The surface covered by this binder, on 6-carboxy-5,6,7,8-tetrahydropterin synthase from an Acidobacteriota bacterium, was made of strands and neighbouring loops, with helical residues alongside. It mixed charged side chains with aromatic rings and small residues. All structures and binding outcomes here were computed, not measured.

Target sequence: MPPEFRVRVEARFEAAHFLREYRGISEPLHGHSYKVEAELAARGGGVDGDAIAVDFVSAKRKLELLAKRLDYGCINDVAPFTEINPSAENIAEWFARELQQAVDDENAVVTAVTVWEGPVNSVTYTP

Starting binder, an 87-residue minibinder: GGGSEGTENLSEEARARNEQLMFQLAAYREEFKEAKAKGDKAKIEELKPLYAKAYKEAKAFLKENGLLSKVEIIEPYYEEFMAKANQ

In silico complex, binder last:
């Protein structure tokens, strides 16, 4: 089994959101500074012929483009959050799915996404 | 691109200001949606100058801190707000 190298990239954005009928109560709009961290590995592990597991420059750019879709906006206005609550759990899963789609042609697998709401609270999703 | 790398180098105070400016704009947009849905014309007229002021403050802050990608984000929001407010 080749070793698995996990490449980590991150992006930051600021956004507002609210949770609809959360635990019986709809929250008022509030804002957060978000950080999203993604971990990726080569399919099957190891590195390519240039000793690279995942091109972290390319992965970071793609993560930043996804973050830009939420940045300086209300997350509830961006599908699928028009229908499901933009909890940190759902946001992390969304980033994982979208990033995987963006890197499918790079022989890379998204292995985890962590979303931070502010400096100390986070949720990690593992596909 | 995006604002993620640009905000990493902000001081703690500037980072807090950035979040505050973002939230102020988002909050006014939500108030506008509610006012428009209710046909509350007086509220819409009240919100126009408030939003314009918040936009100018945010734009100035973003330019001053080299966050031009975020200026590109807020500009179409502002244009849409003012266009709909004048209907």
């Amino acid at each position: 089994m080749p070793p698995e190298f996990r490449v980590r990239v991150e992006a930051r954005f600021e956004a507002a959101h609210f949770l609809r009928e959360y635990r019986g109560i709809s929250e008022p709009l509030h804002g957060h500074s978000y950080k999203v961290e993604a971990e990726l590995a080569a399919r099957g592990g190891g590195v390519d012929g240039d000793a690279i597991a995942v091109d972290f420059v390319s992965a970071k750019r793609k993560l930043e483009l996804l973050a830009k879709r939420l940045d300086y906006g209300c997350i509830n206005d961006v599908a699928p959050f028009t229908e499901i609550n933009p909890s940190a759990e759902n946001i992390a899963e969304w980033f994982a799915r979208e990033l995987q789609q963006a890197v499918d042609d790079e022989n890379a697998v998204v292995t985890a996404v962590t979303v931070w709401e502010g400096p100390v609270n986070s949720v990690t999703y593992t596909p | 691109g995006g604002g993620s790398e640009g905000t990493e180098n902000l001081s703690e105070e500037a980072r807090a200001r950035n979040e505050q400016l973002m939230f102020q704009l988002a909050a006014y947009r939500e108030e506008f949606k509610e006012a428009k849905a209710k046909g509350d014309k007086a509220k819409i007229e009240e919100l126009k100058p408030l939003y314009a002021k918040a936009y100018k403050e945010a734009k100035a802050f973003l330019k001053e801190n080299g966050l031009l990608s975020k200026v590109e984000i807020i500009e179409p929001y502002y244009e849409e707000f003012m266009a709909k407010a004048n209907q």

The binder's first helix lay across target E14 to A16 and L29 to S33, while its third met target K68 and D71 to G73. Binder N18, M22, L25, L62, K70 and I74 gathered around target Y72. Each mutant was built on, and compared with, the template, meaning the best design so far. Mutations always refer to the binder.

The binder was first changed by S4E and K70R, and what followed for predicted binding was severe impairment. Loop position 4 made no lasting contact either way. In the third helix, arginine kept the lysine's salt bridges to target E14 and D71, but binder L25 left target Y72. Preserving charge did not guarantee preserving the surrounding packing.

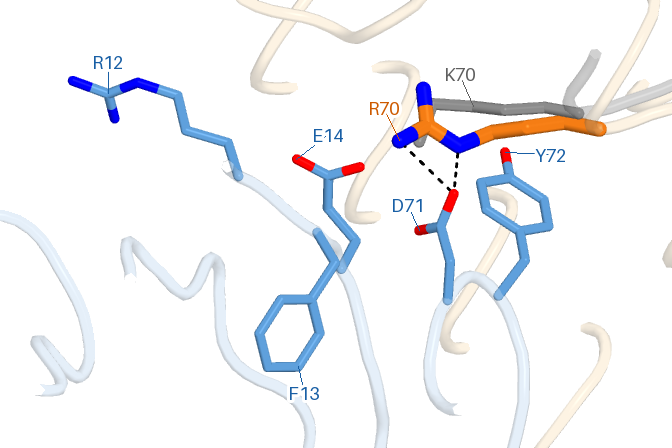
K70R beside target E14, D71 and Y72, with the old side chain gray, the new one orange and target residues blue. Dashes in these pictures mark polar contacts in a single prediction; the text follows the consensus of the predictions, so the two can differ.

Bearing R15E and K33R in its first helix, the binder was predicted to hold the target less strongly. Glutamate removed a like-charge pairing with target R12 but found no partner, while arginine maintained the salt bridge to target D77. These contacts did not explain the decline.

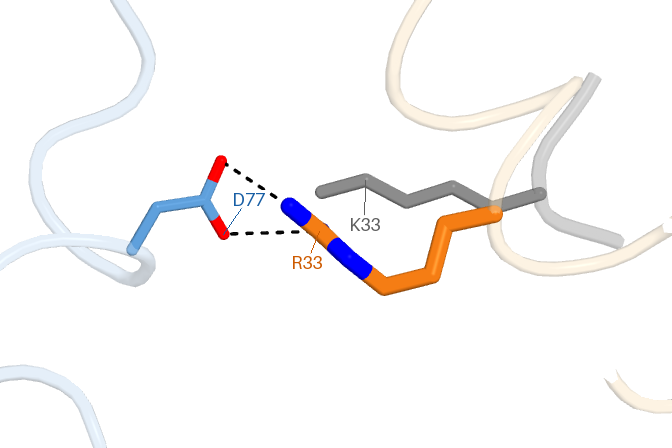
K33R with target D77.

The E30Q, P76D mutant looked, in the model, like a better binder than the template. In the first helix, E30 had rested on target L29, close to the negative charge of target D77. Neutral glutamine only grazed L29 but plausibly relieved that repulsion. Position 76 had no steady contact before or after, though its contribution could not be excluded. This mutant became the template.

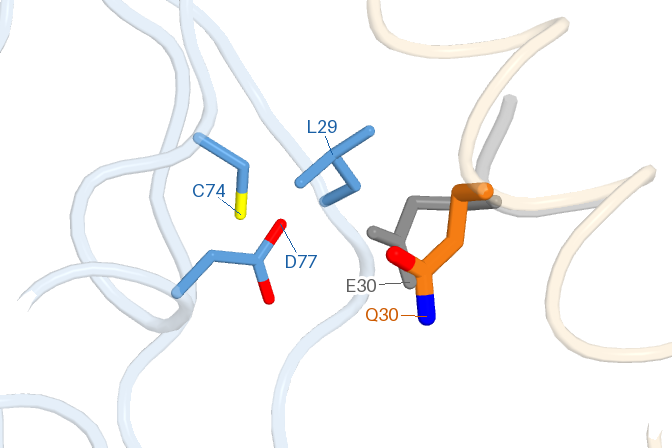
E30Q near target L29, C74 and D77.

The I74M, Y77W mutant showed much poorer predicted binding. In the third helix, methionine still leaned on target Y72. Tryptophan kept the tyrosine's contact with target G73, reached Y72 and hydrogen-bonded to the target backbone at D71 and Y72. Binder E19, however, lost its packing on target H32, so the larger ring may have shifted the fit.

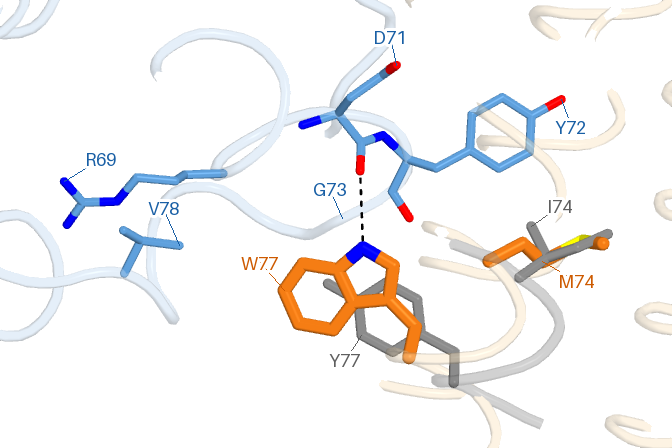
Y77W and I74M by target D71, Y72 and G73.

With E19R and K70Y, computed affinity dropped steeply. Arginine stayed against target H32 and kept a hydrogen bond to target S33. Tyrosine could hydrogen-bond to target D71 but, being uncharged, could not replace the salt bridges to D71 and E14, a likely cost. Binder N18, M22 and L25 also lost contacts.

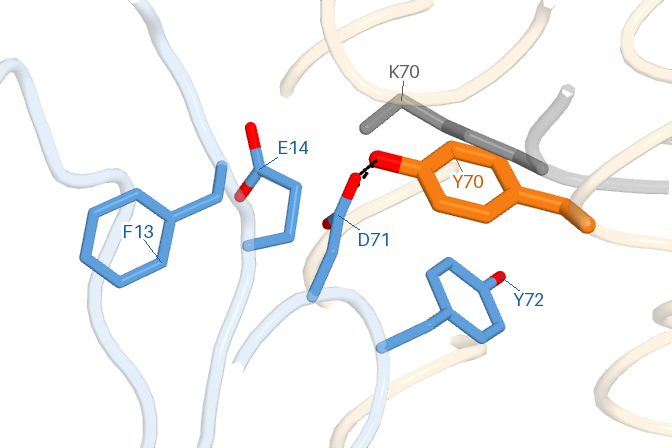
K70Y facing target E14, D71 and Y72.

E19M with Y77F was expected to make the binder more potent than the template. Methionine gave up the hydrogen bonding to target S33 and spread over target E14, G31, H32 and S33, suggesting that this strand surface suited a flexible nonpolar chain. Phenylalanine covered target G73 as tyrosine had. Binder T7 gained a hydrogen bond to target E14, and binder R15 no longer sat close to target R12. Both mutations entered the template.

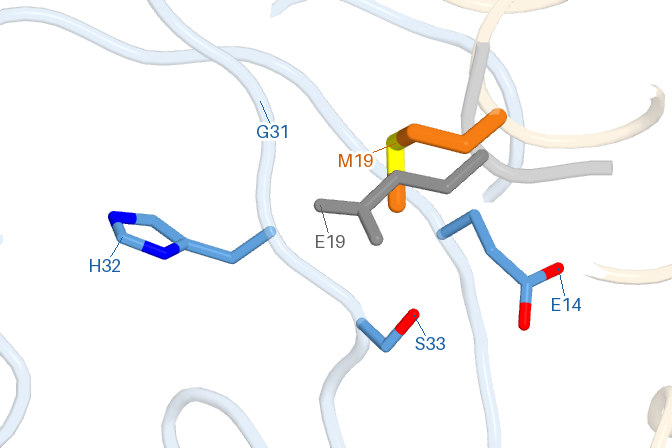
E19M against target E14, G31, H32 and S33.

Introducing K70R and F77Y impaired predicted binding. Arginine reproduced the lysine's salt bridges and packing, and tyrosine still lay on target G73. With the same partners throughout, the contacts offered no explanation.

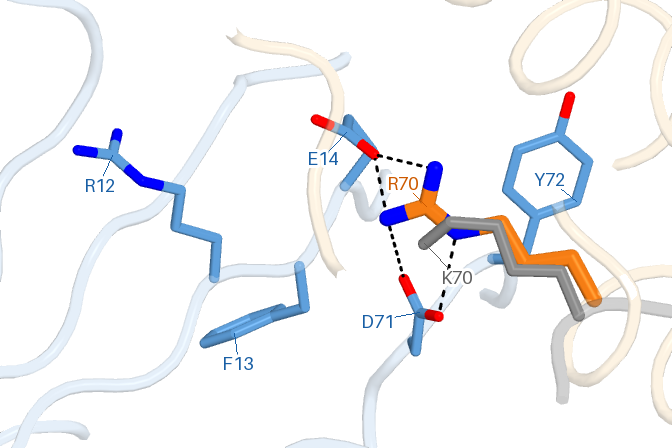
K70R among target E14, D71 and Y72.

Carrying I74E and F77M, the binder was predicted to bind far less strongly, and it could not be placed on the target with confidence. The original side chains had covered target Y72 and G73. Putting a charge into the nonpolar cluster around Y72 may have been costly, but the new contacts were unknown.

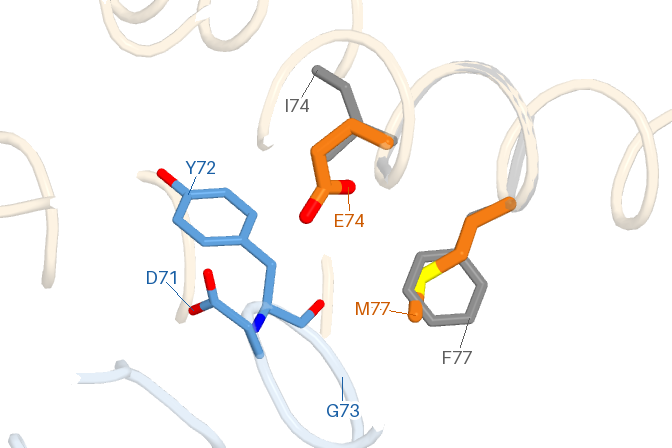
F77M and I74E near target D71, Y72 and G73, with the mutant laid onto the template's pose.

The E72K, F77A mutant was modelled as a much worse binder than the template. Reversing the charge at binder position 72, in the third helix, broke the salt bridge to target K68, and alanine was too short to reach target G73. Binder N18 also lost its hydrogen bond to target E14.

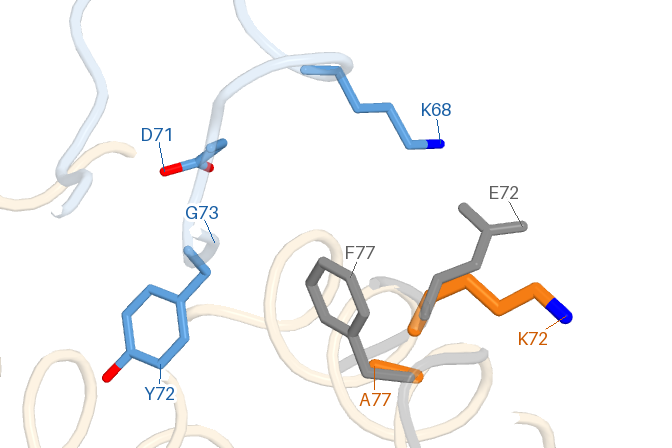
F77A and E72K opposite target K68, Y72 and G73.

The M19Q, F77Y mutant showed far poorer computed binding. Glutamine hydrogen-bonded to target S33 but surrendered the methionine's broad packing, while tyrosine stayed on target G73. Target E14 lost its bonds to binder T7, N18 and K70. Methionine may therefore have helped to seat the neighbouring polar contacts.

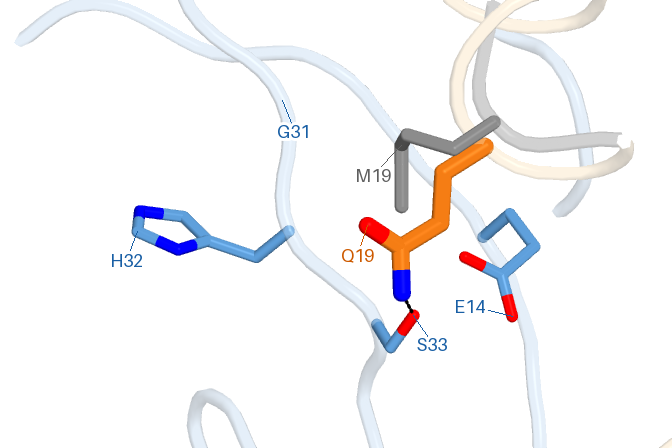
M19Q beside target E14, G31, H32 and S33.

For K70H with F77R, the prediction was a large loss in affinity. Histidine, shorter and mostly neutral, replaced the salt bridges to target E14 and D71 with a hydrogen bond to D71. Arginine traded packing on target G73 for hydrogen bonds to the adjacent backbone. New contacts from binder Q30 to target L29, C74 and D77 evidently did not compensate.

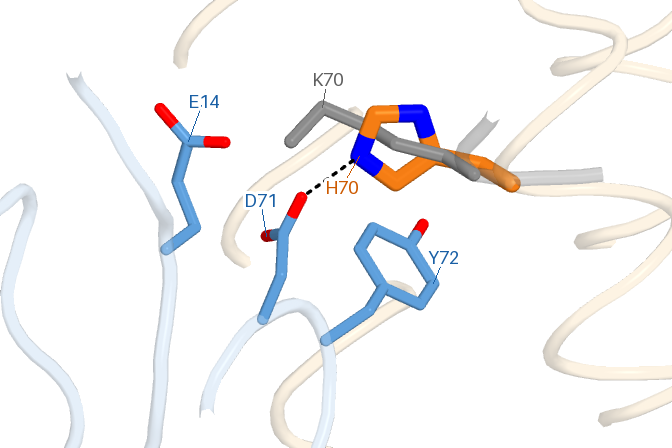
K70H with target E14, D71 and Y72.

K70R and E72R were expected to leave the binder less potent. Position 70 kept its salt bridges, but the second arginine could not pair with the likewise positive target K68. Binder L25 and R29 also let go of target Y72, although binder I73 now touched it.

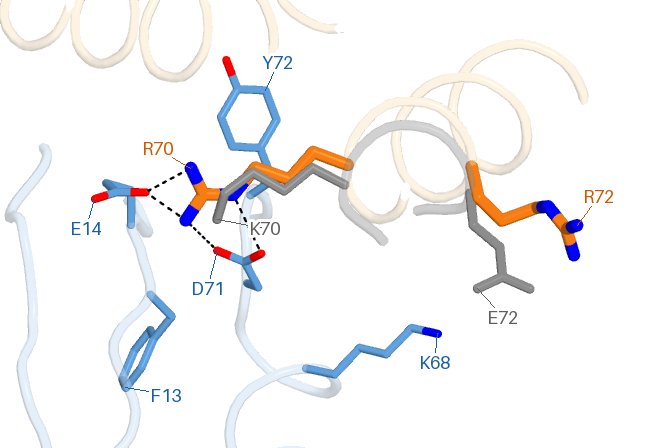
K70R and E72R near target E14, K68, D71 and Y72.

When the binder was changed by M22A and Q30I, predicted binding fell sharply. In the first helix, M22 had spanned target E14, A15 and Y72, whereas alanine reached only Y72, probably leaving a gap. Isoleucine settled against target L29 and C74, which glutamine had at most brushed, without rescuing the mutant.

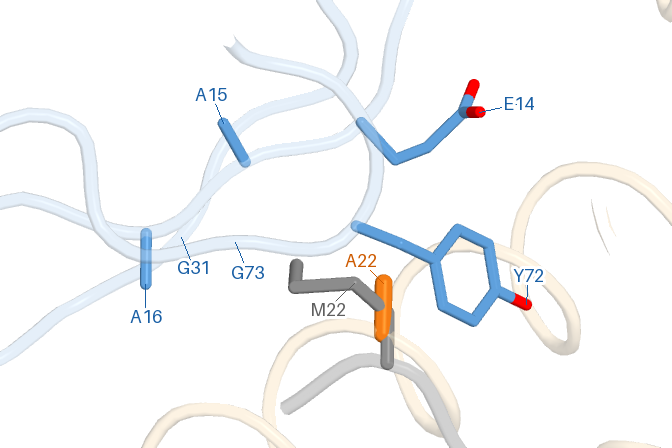
M22A over target E14, A15, A16 and Y72.

Bearing E8K and F77A, the binder was modelled as binding less strongly. Loop position 8 still touched target R12, though now with a like charge, and alanine again left target G73 uncovered. The decline was milder than when F77A accompanied E72K, hinting that charge reversal mattered more opposite target K68.

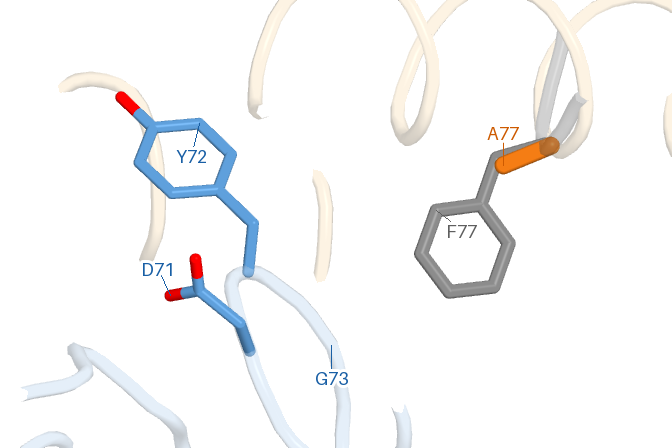
F77A near target D71, Y72 and G73.

The K70R, E72D mutant looked like a worse binder than the template in the prediction. Aspartate preserved the negative charge yet lost the salt bridge to target K68, presumably for lack of reach. Arginine retained its own salt bridges, but binder N18, L25 and R29 each lost a contact with target Y72.

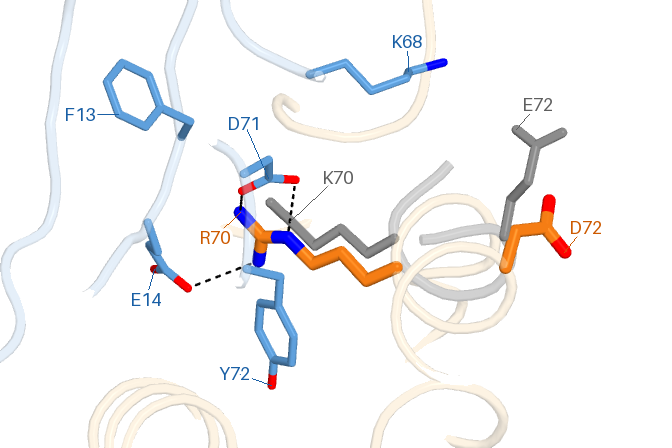
K70R and E72D alongside target E14, K68, D71 and Y72.

The M22L, F23L mutant showed essentially unchanged predicted binding. L22 kept the methionine's partners and added target A16, while L23 lay on target L29 and H30 as phenylalanine had. Despite some contacts lost elsewhere, bulky nonpolar replacements seemed acceptable along this stretch of the first helix. The template stayed as it was.

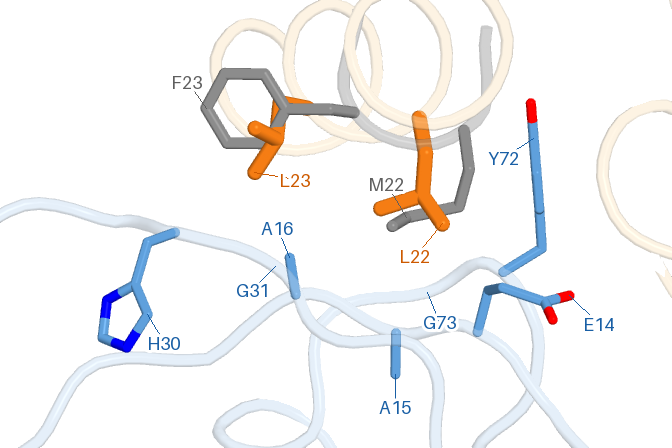
M22L and F23L against target E14, A15, A16, L29, H30 and Y72.

With N18P and F23Y, computed affinity was greatly reduced. Proline kept a backbone hydrogen bond to target Y72 but lost the asparagine's side-chain bonds to target E14 and Y72, and it may have strained the first helix. Tyrosine retained the packing on target L29 and H30 and added a hydrogen bond to the backbone of L29.

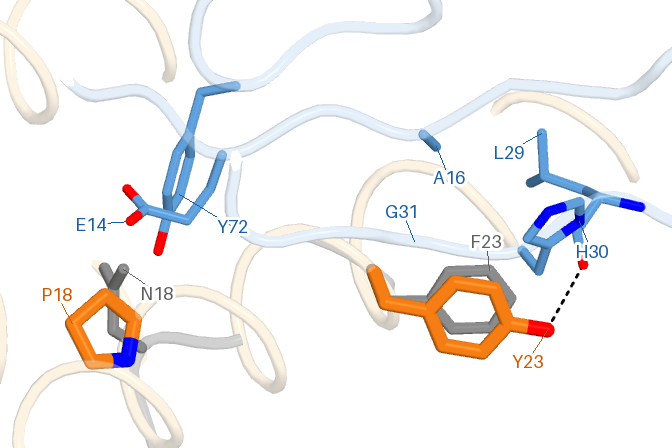
F23Y and N18P beside target E14, L29, H30 and Y72.

The best design overall carried E19M, E30Q, P76D and Y77F. It was predicted to bind far better than the starting binder, through a confidently modelled interface.

Final sequence: GGGSEGTENLSEEARARNMQLMFQLAAYRQEFKEAKAKGDKAKIEELKPLYAKAYKEAKAFLKENGLLSKVEIIEDFYEEFMAKANQ

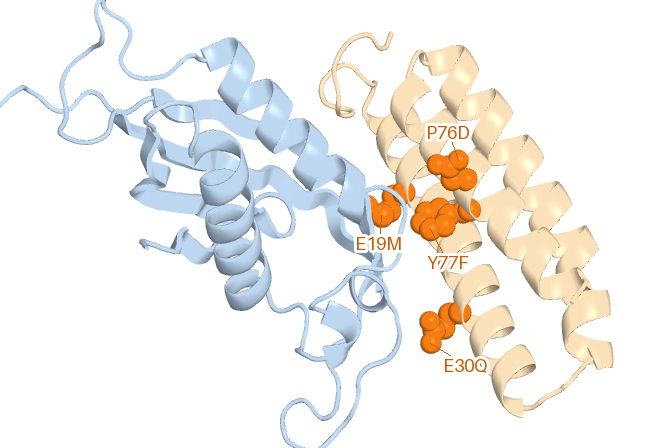
The whole final complex, with the target pale blue, the binder pale orange and side chains that differ from the start shown as orange spheres.

Because mutations came in pairs, the preferences at single positions remained inferences. The predictions favored enclosing target Y72 with nonpolar binder side chains, namely M22, L25, L62 and I74, supported by hydrogen bonds from binder N18 and R29. They favored methionine at binder position 19 across the strand surface, phenylalanine at 77 over target G73, and substantial nonpolar residues at 22 and 23, where a pair of leucines served about equally well.

Among charges, they favored binder K70 between target E14 and D71, a full-length glutamate at binder position 72 for target K68, and binder K33 with a neutral Q30 near target D77. They argued against charge or proline in the cluster around target Y72, alanine at binder positions 22 or 77, and replacing K70, even with arginine. Extra hydrogen bonds were no reason to give up close packing or a well-placed salt bridge.